The starting design was an antibody Fv modelled against a DUF3842 family protein from Holdemania. All structures and binding effects described here were computed, and none was measured.

Target sequence: MKKDAPLVVVIDGQGGMIGRKLCDQLLEGKPDLSLLALGTNSAATSAMLKGKAKQGATGENPVLVAARRAAVIAGPASIVVADSMLGEITPKMASAIGQSEAEKVLIPLNRCGILIAGVQDCPVDELIEKAAAMILKLIA

Starting Fv: VH: QVQLVESGAEVKKPGSSVKVSCKASGGLKRFSVYSWVRQAPGRGLEWMGRFLPSRGTANYAQNFPGRVTITADKSTSTVYMELRSLTSDDTAVYYCARSIIPDELTVWGQGTMVTVSS VL: AIRMTQSPSTLSASVGDRVTITCRASQTIDIFLAWYQQKPGKAPKLLIYDATTLQSGVPSRFSGSGSGTEFTLTISSLQPDDFATYYCQQFDSDRRFTFGQGTRLEIK

Here is the predicted structure of the unmutated complex.
Amino acid sequence: MKKDAPLVVVIDGQGGMIGRKLCDQLLEGKPDLSLLALGTNSAATSAMLKGKAKQGATGENPVLVAARRAAVIAGPASIVVADSMLGEITPKMASAIGQSEAEKVLIPLNRCGILIAGVQDCPVDELIEKAAAMILKLIA
Amino acid sequence: QVQLVESGAEVKKPGSSVKVSCKASGGLKRFSVYSWVRQAPGRGLEWMGRFLPSRGTANYAQNFPGRVTITADKSTSTVYMELRSLTSDDTAVYYCARSIIPDELTVWGQGTMVTVSS
Amino acid sequence: AIRMTQSPSTLSASVGDRVTITCRASQTIDIFLAWYQQKPGKAPKLLIYDATTLQSGVPSRFSGSGSGTEFTLTISSLQPDDFATYYCQQFDSDRRFTFGQGTRLEIK
Repeated sequence: MKKDAPLVVVIDGQGGMIGRKLCDQLLEGKPDLSLLALGTNSAATSAMLKGKAKQGATGENPVLVAARRAAVIAGPASIVVADSMLGEITPKMASAIGQSEAEKVLIPLNRCGILIAGVQDCPVDELIEKAAAMILKLIA
Repeated sequence: QVQLVESGAEVKKPGSSVKVSCKASGGLKRFSVYSWVRQAPGRGLEWMGRFLPSRGTANYAQNFPGRVTITADKSTSTVYMELRSLTSDDTAVYYCARSIIPDELTVWGQGTMVTVSS
Repeated sequence: AIRMTQSPSTLSASVGDRVTITCRASQTIDIFLAWYQQKPGKAPKLLIYDATTLQSGVPSRFSGSGSGTEFTLTISSLQPDDFATYYCQQFDSDRRFTFGQGTRLEIK
């Protein structure tokens, strides 16, 4: 990691497809982006690393450490909800993400007991695209 | 490379206040953290506080109870540290310093000597 | 606030010596500790962050170790350029980033 560049941390679980698509769009828009892909499980990490992301790690402790270092944390909104993703997001992970001074760019999926008021029905790919654009603008 | 340029040396009387400025070349970046650190002659480094422009928040050392205010002006790319109720114990070099989150201090200003004497 | 205590306060050593400087936190700070070097009349320079990670451009004779409450800075073979004062600084989540009192490394 370069100390003098803002770090973007993408967190995803389950199959990792939201995280992978987000990483790919970020690196397409800024190929020299400092990016870390964190999976709550090894399948999610693998999925993200099969795309453009070059660095990744799996599990609770990588999320706890990265949350202290990140300038931006991004992923599905469930990453800030304890015990979400069938328990893959632990209470410690959710707390570390929420307490981080990083900007949180969250993809608002209305599922699994998470309802986000004011969010229009959009295809998930459109939400990922908007998140990537927002992140790229923040780090410009 | 980002540079931090501090205002010039100051001589102050006890009981007054001082406001030191720190101009960041290239502007106040969203993810930069600006800290103030002082060092009395022959003494160690003393962290005074930090300011995070993206959130507009500051955190202060407990050993300056109510005496320190850190602010910023984005339009002039300048961070300020004000120290009130000065005593001779406040005679020191005052450094501004910058990091990208997290707050390890990678870029330092040249230091501003503040002398408090009657 | 978390207090950081360095030892020793002053260390006399010769070129070629292996030296260690310790830093103790009053409560756990996990790995969130940095080491700085300061020469007279100059601003401090970052050596190590996250307890063990060497900052770019810092010679490999410098190393850091520890986690939790006990941390060490080691210089494996002291060079003339290394006579300076060394500080640790903690970066705990309360965002009050206190320094240790410093260790002056002097030529013997």

Numbering is sequential along each chain, and residues without a VH or VL label belong to the target. CDR-H3 lay against the target's N-terminal loop at Lys3 and Asp4, while the VL loops met a helix carrying Val65, Arg68 and Arg69. Nearby, VH Arg50 and VL Arg95 formed salt bridges with Glu101, a loop residue. VH Phe31 rested on Pro6, Ala71, Glu103 and Ile139.

The first design carried VH R50K, in CDR-H2, and was predicted to be damaging. Arginine had paired with Glu101, but with lysine the complex could not be placed reliably. Lysine keeps the charge, so arginine's reach or its broad guanidinium group may have mattered too.

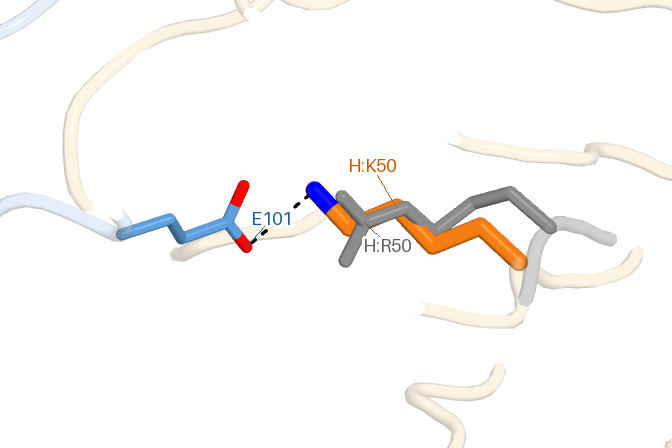
VH R50K beside target Glu101, with the old side chain in gray, the new one in orange and target residues in blue. Each close-up shows one of several predicted models, with close polar atoms joined by dashes; the text follows the consensus of the predictions, so the two can differ.

With VH R50Y, predicted affinity fell sharply. Again no dependable binding arrangement emerged. Tyrosine can donate a hydrogen bond, but its neutral ring cannot replace a salt bridge to Glu101.

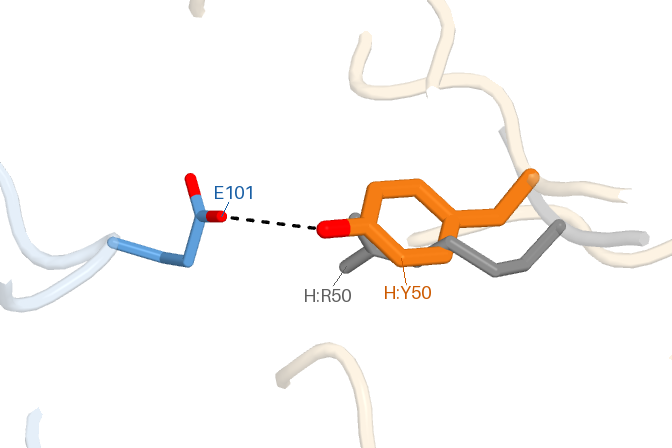
VH R50Y with target Glu101.

The combination VH R50H + VH P102W + VL F32K was predicted to be very harmful. It altered the Glu101 salt bridge, the CDR-H3 proline that touched Lys3 and Arg69, and the CDR-L1 ring that lay on Arg68. The resulting pose was uncertain, and the loss could not be assigned to any one substitution.

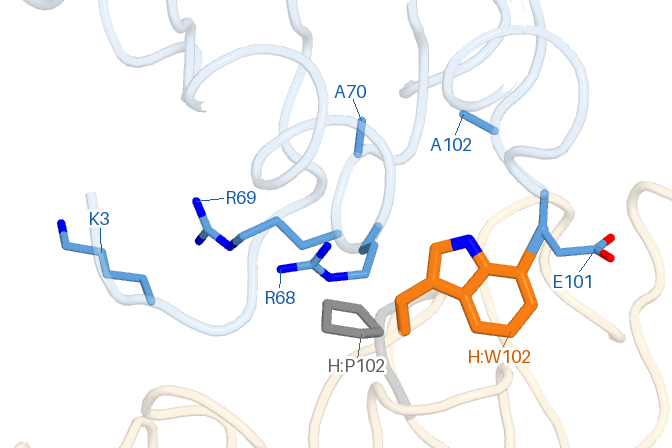
VH P102W among target Lys3, Arg68, Arg69, Ala70, Glu101 and Ala102.

VL D50S, in CDR-L2, was predicted to be tolerated, with essentially no change. The aspartate's salt bridge to Arg69 became a hydrogen bond from serine, suggesting that a small polar partner was enough here. The starting design remained the current lead.

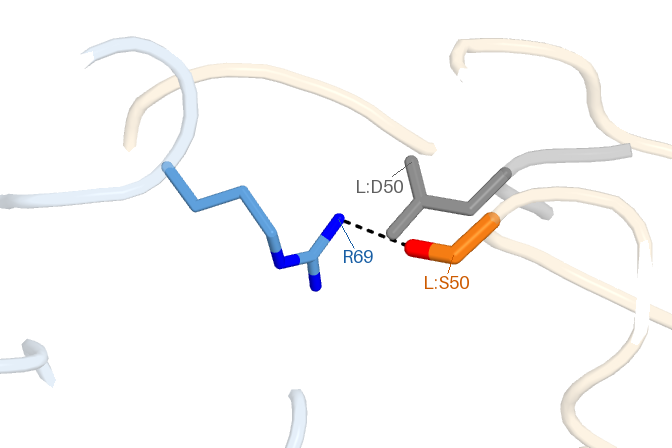
VL D50S with target Arg69.

For VH R50T, the predicted effect was strongly negative. Threonine is short and uncharged, poorly suited to reaching Glu101, and the Fv found no reliable placement. Among the single substitutions at this position, lysine had cost least, consistent with a need for both charge and arginine's shape.

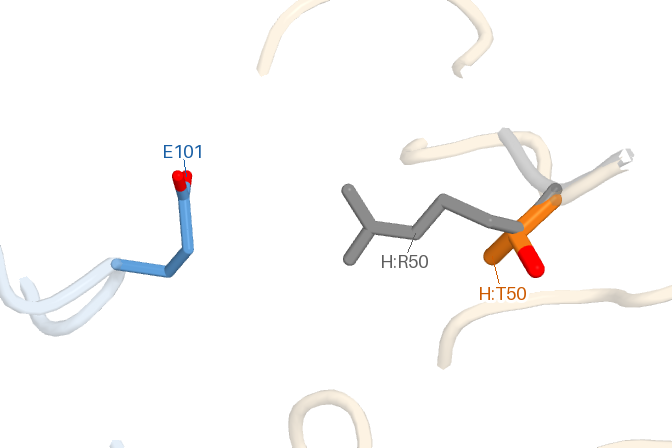
VH R50T with target Glu101.

Predicted affinity fell with VL F91Y, in CDR-L3. The phenylalanine's backbone had hydrogen-bonded to Arg68, whereas tyrosine made no lasting contact with the target. VH Thr106 also lost its hydrogen bond to Asp4. The added hydroxyl may have shifted the loop, which would explain how a side-chain change disturbed a backbone bond.

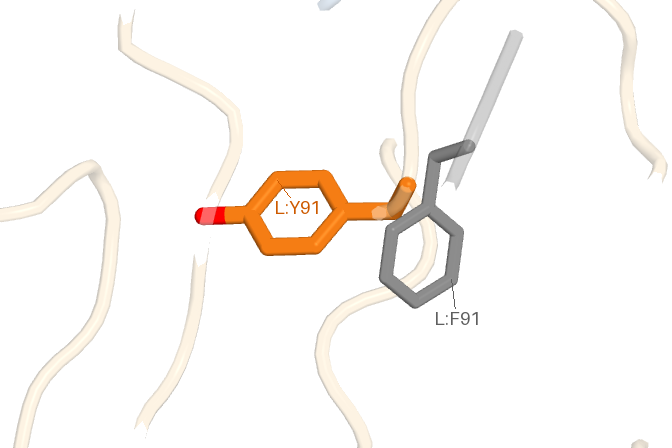
VL F91Y, with no target residue near enough to be drawn.

VH L52R, in CDR-H2, was predicted to be advantageous. Leucine had merely rested against Glu101. Arginine hydrogen-bonded to that residue's backbone and formed a salt bridge with Glu103, which VH Arg55 now also engaged. A long, positive side chain appeared to suit this acidic stretch better than a hydrophobic one. This design became the current lead.

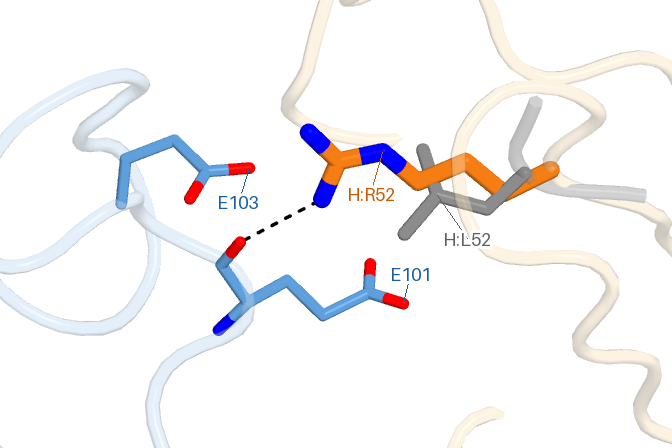
VH L52R with target Glu101 and Glu103.

Added to that lead, VL R95Y was predicted to be harmful. The CDR-L3 arginine had supplied a salt bridge to Glu101 and a hydrogen bond to the Gln99 backbone. Tyrosine kept only the packing against Glu101, which apparently did not make up for those polar interactions.

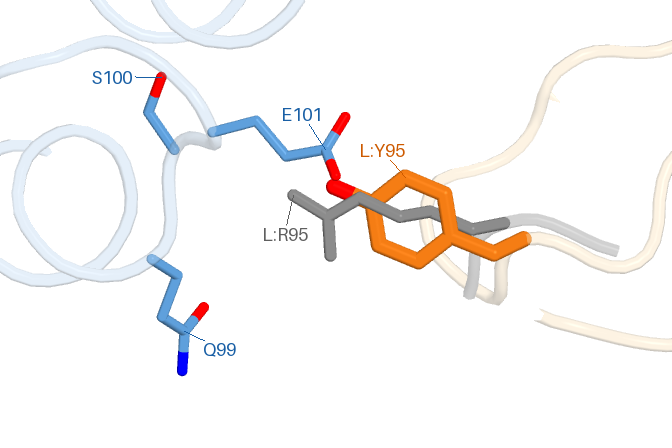
VL R95Y with target Gln99, Ser100 and Glu101.

A steep fall in predicted affinity followed VH R55N + VH P102D + VL F32I. In the current lead, VH Arg55 bonded to the backbone of Glu101 and Ala102 and paired with Glu103. VH Pro102 lay against Arg69, and VL Phe32 covered Val65 and Arg68. With all of them replaced, the pose was too uncertain to show which change mattered.

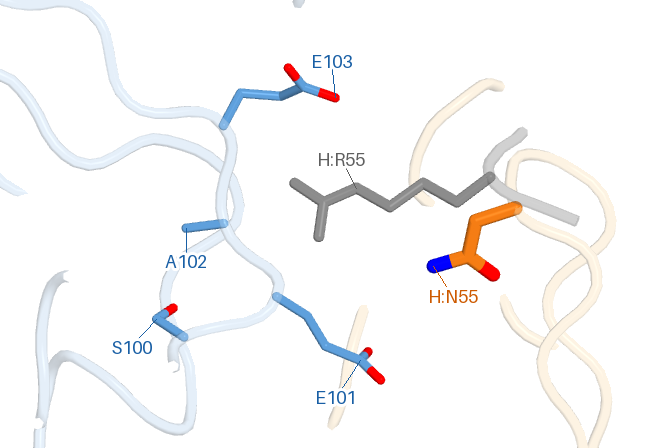
VH R55N with target Ser100, Glu101, Ala102 and Glu103.

VH F31Y, in CDR-H1, had a negative predicted effect. Phenylalanine had nestled among Pro6, Ala71, Val72, Glu103, Leu138 and Ile139, but tyrosine retained only Pro6 and Ile139. Its hydroxyl may have fitted poorly in this mostly hydrophobic patch. VH Arg30 gained a salt bridge to Glu103, while VH Arg55 lost its own, along with its bond to the Ala102 backbone.

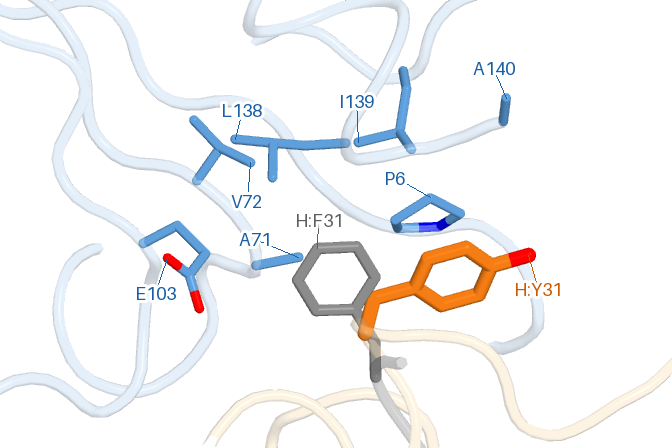
VH F31Y among target Pro6, Ala71, Val72, Glu103, Leu138, Ile139 and Ala140.

The design with VH F31Y + VH I101Q + VL R95Y was predicted to be helpful. In CDR-H3, VH Ile101 had only grazed Arg69, Ala70 and Glu101. Glutamine instead hydrogen-bonded to Lys3 and to the backbone of Lys2 and Ala5, and packed against Lys3 and Leu7. Its amide can both donate and accept hydrogen bonds, a good match for an exposed loop backbone.

VH Tyr31 again touched Pro6 and Ile139, while VL Tyr95 now lay against Arg68 as well as Glu101 and bonded to the Glu101 backbone. VH Arg52 moved its salt bridge from Glu103 to Glu101, and VH Arg30 took up Glu103. Each tyrosine had been unfavorable alone, but the glutamine was never tested separately, so the gain belonged to the combination. All three substitutions were carried into the current lead.

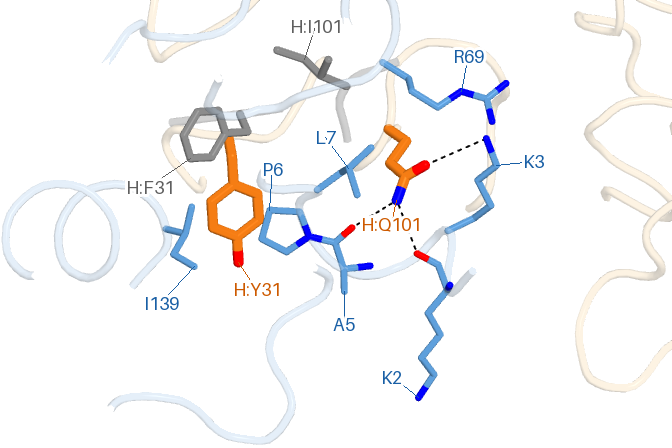
VH F31Y and VH I101Q with target Lys2, Lys3, Ala5, Pro6, Leu7, Arg69 and Ile139.

VH R55T was predicted to be severely damaging. By now this CDR-H2 arginine only packed on Glu101 and sat near the like-charged Lys104, yet threonine held no persistent contact at all. Packing was also lost between VH Gln101 and Leu7, and between VL Tyr95 and Arg68. The long side chain may have helped seat the whole Fv, outweighing any repulsion.

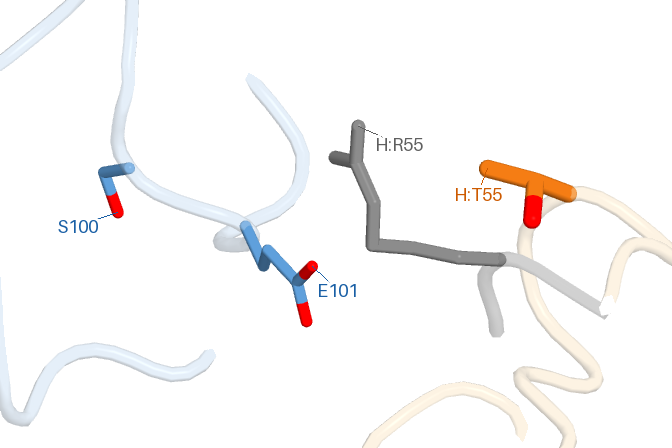
VH R55T with target Ser100 and Glu101.

Predicted affinity rose with VH P53L, also in CDR-H2. Neither proline nor leucine consistently touched the target, and the one new contact was distant, with VH Asp103 packing against Arg69. The contacts did not readily explain the gain, although removing proline may have let the loop relax. The substitution joined the current lead.

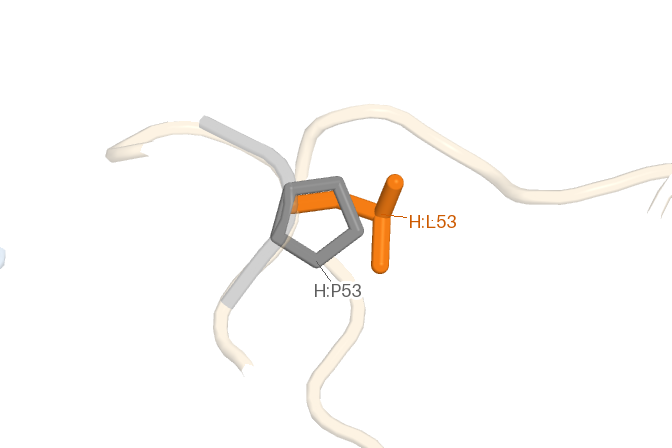
VH P53L, with no target residue within drawing range.

For VL F91N, the predicted effect was markedly negative. In the current lead, phenylalanine both packed against Arg68 and bonded to it through its backbone, and the small, polar asparagine did neither. VH Arg52 also lost a bond to the Ala70 backbone, and VH Gln101 lost its Lys2 bond and Lys3 packing. The spread of these losses suggested that the ring supported the wider interface.

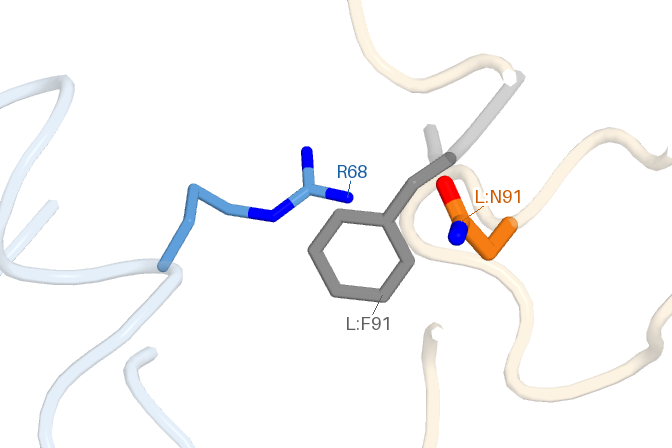
VL F91N with target Arg68.

VL F91L was predicted to be harmful, though less so than asparagine. Leucine preserved the backbone bond to Arg68 but not the packing. The neighboring VL Asp92 lost its backbone bond to Arg68, while VL Tyr95 gained a bond to that residue's backbone. Hydrophobic bulk seemed to replace the ring only in part, and the earlier tyrosine result suggested that even the ring had little room for additions.

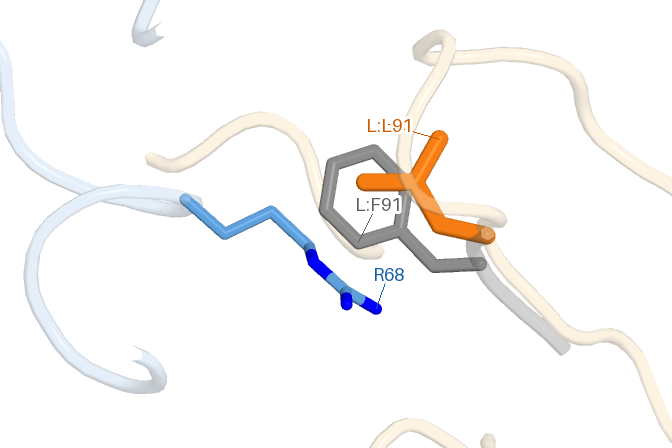
VL F91L with target Arg68.

The best design overall carried VH F31Y + VH L52R + VH P53L + VH I101Q + VL R95Y. Its predicted binding was far better than that of the starting design, and its interface was modelled with confidence.

Final Fv: VH: QVQLVESGAEVKKPGSSVKVSCKASGGLKRYSVYSWVRQAPGRGLEWMGRFRLSRGTANYAQNFPGRVTITADKSTSTVYMELRSLTSDDTAVYYCARSIQPDELTVWGQGTMVTVSS VL: AIRMTQSPSTLSASVGDRVTITCRASQTIDIFLAWYQQKPGKAPKLLIYDATTLQSGVPSRFSGSGSGTEFTLTISSLQPDDFATYYCQQFDSDYRFTFGQGTRLEIK

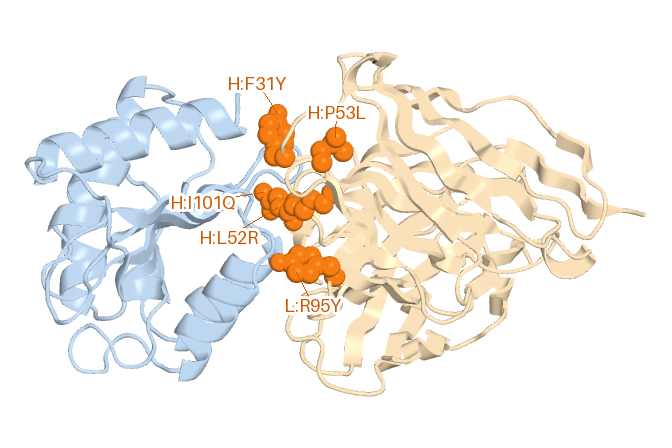
The final complex, with the target in pale blue, the Fv in pale orange and side chains that differ from the start as orange spheres.

For this target, the predictions favored long, positive side chains around Glu101 and Glu103, with arginine at VH positions 50, 52 and 55. At the Arg68 and Arg69 helix, they favored phenylalanine at VL 91, accompanied by packing from VL Phe32 and VH Pro102, which were never varied alone. Arg69 accepted either aspartate or serine at VL 50. In the best model, the N-terminal loop was held by hydrogen bonds from VH Gln101 and by salt bridges from VH Asp103 and VL Asp50 to Lys3, while an aromatic ring at VH 31 covered Pro6 and Ile139. Leucine was preferred to proline at VH 53, despite making no steady contact.

The predictions argued against replacing VH Arg50, even with lysine, shortening VH Arg55, or changing the size or polarity of VL Phe91. They also disfavored tyrosine on its own at VH 31 or VL 95, where it was favored only in the combination that included VH Gln101.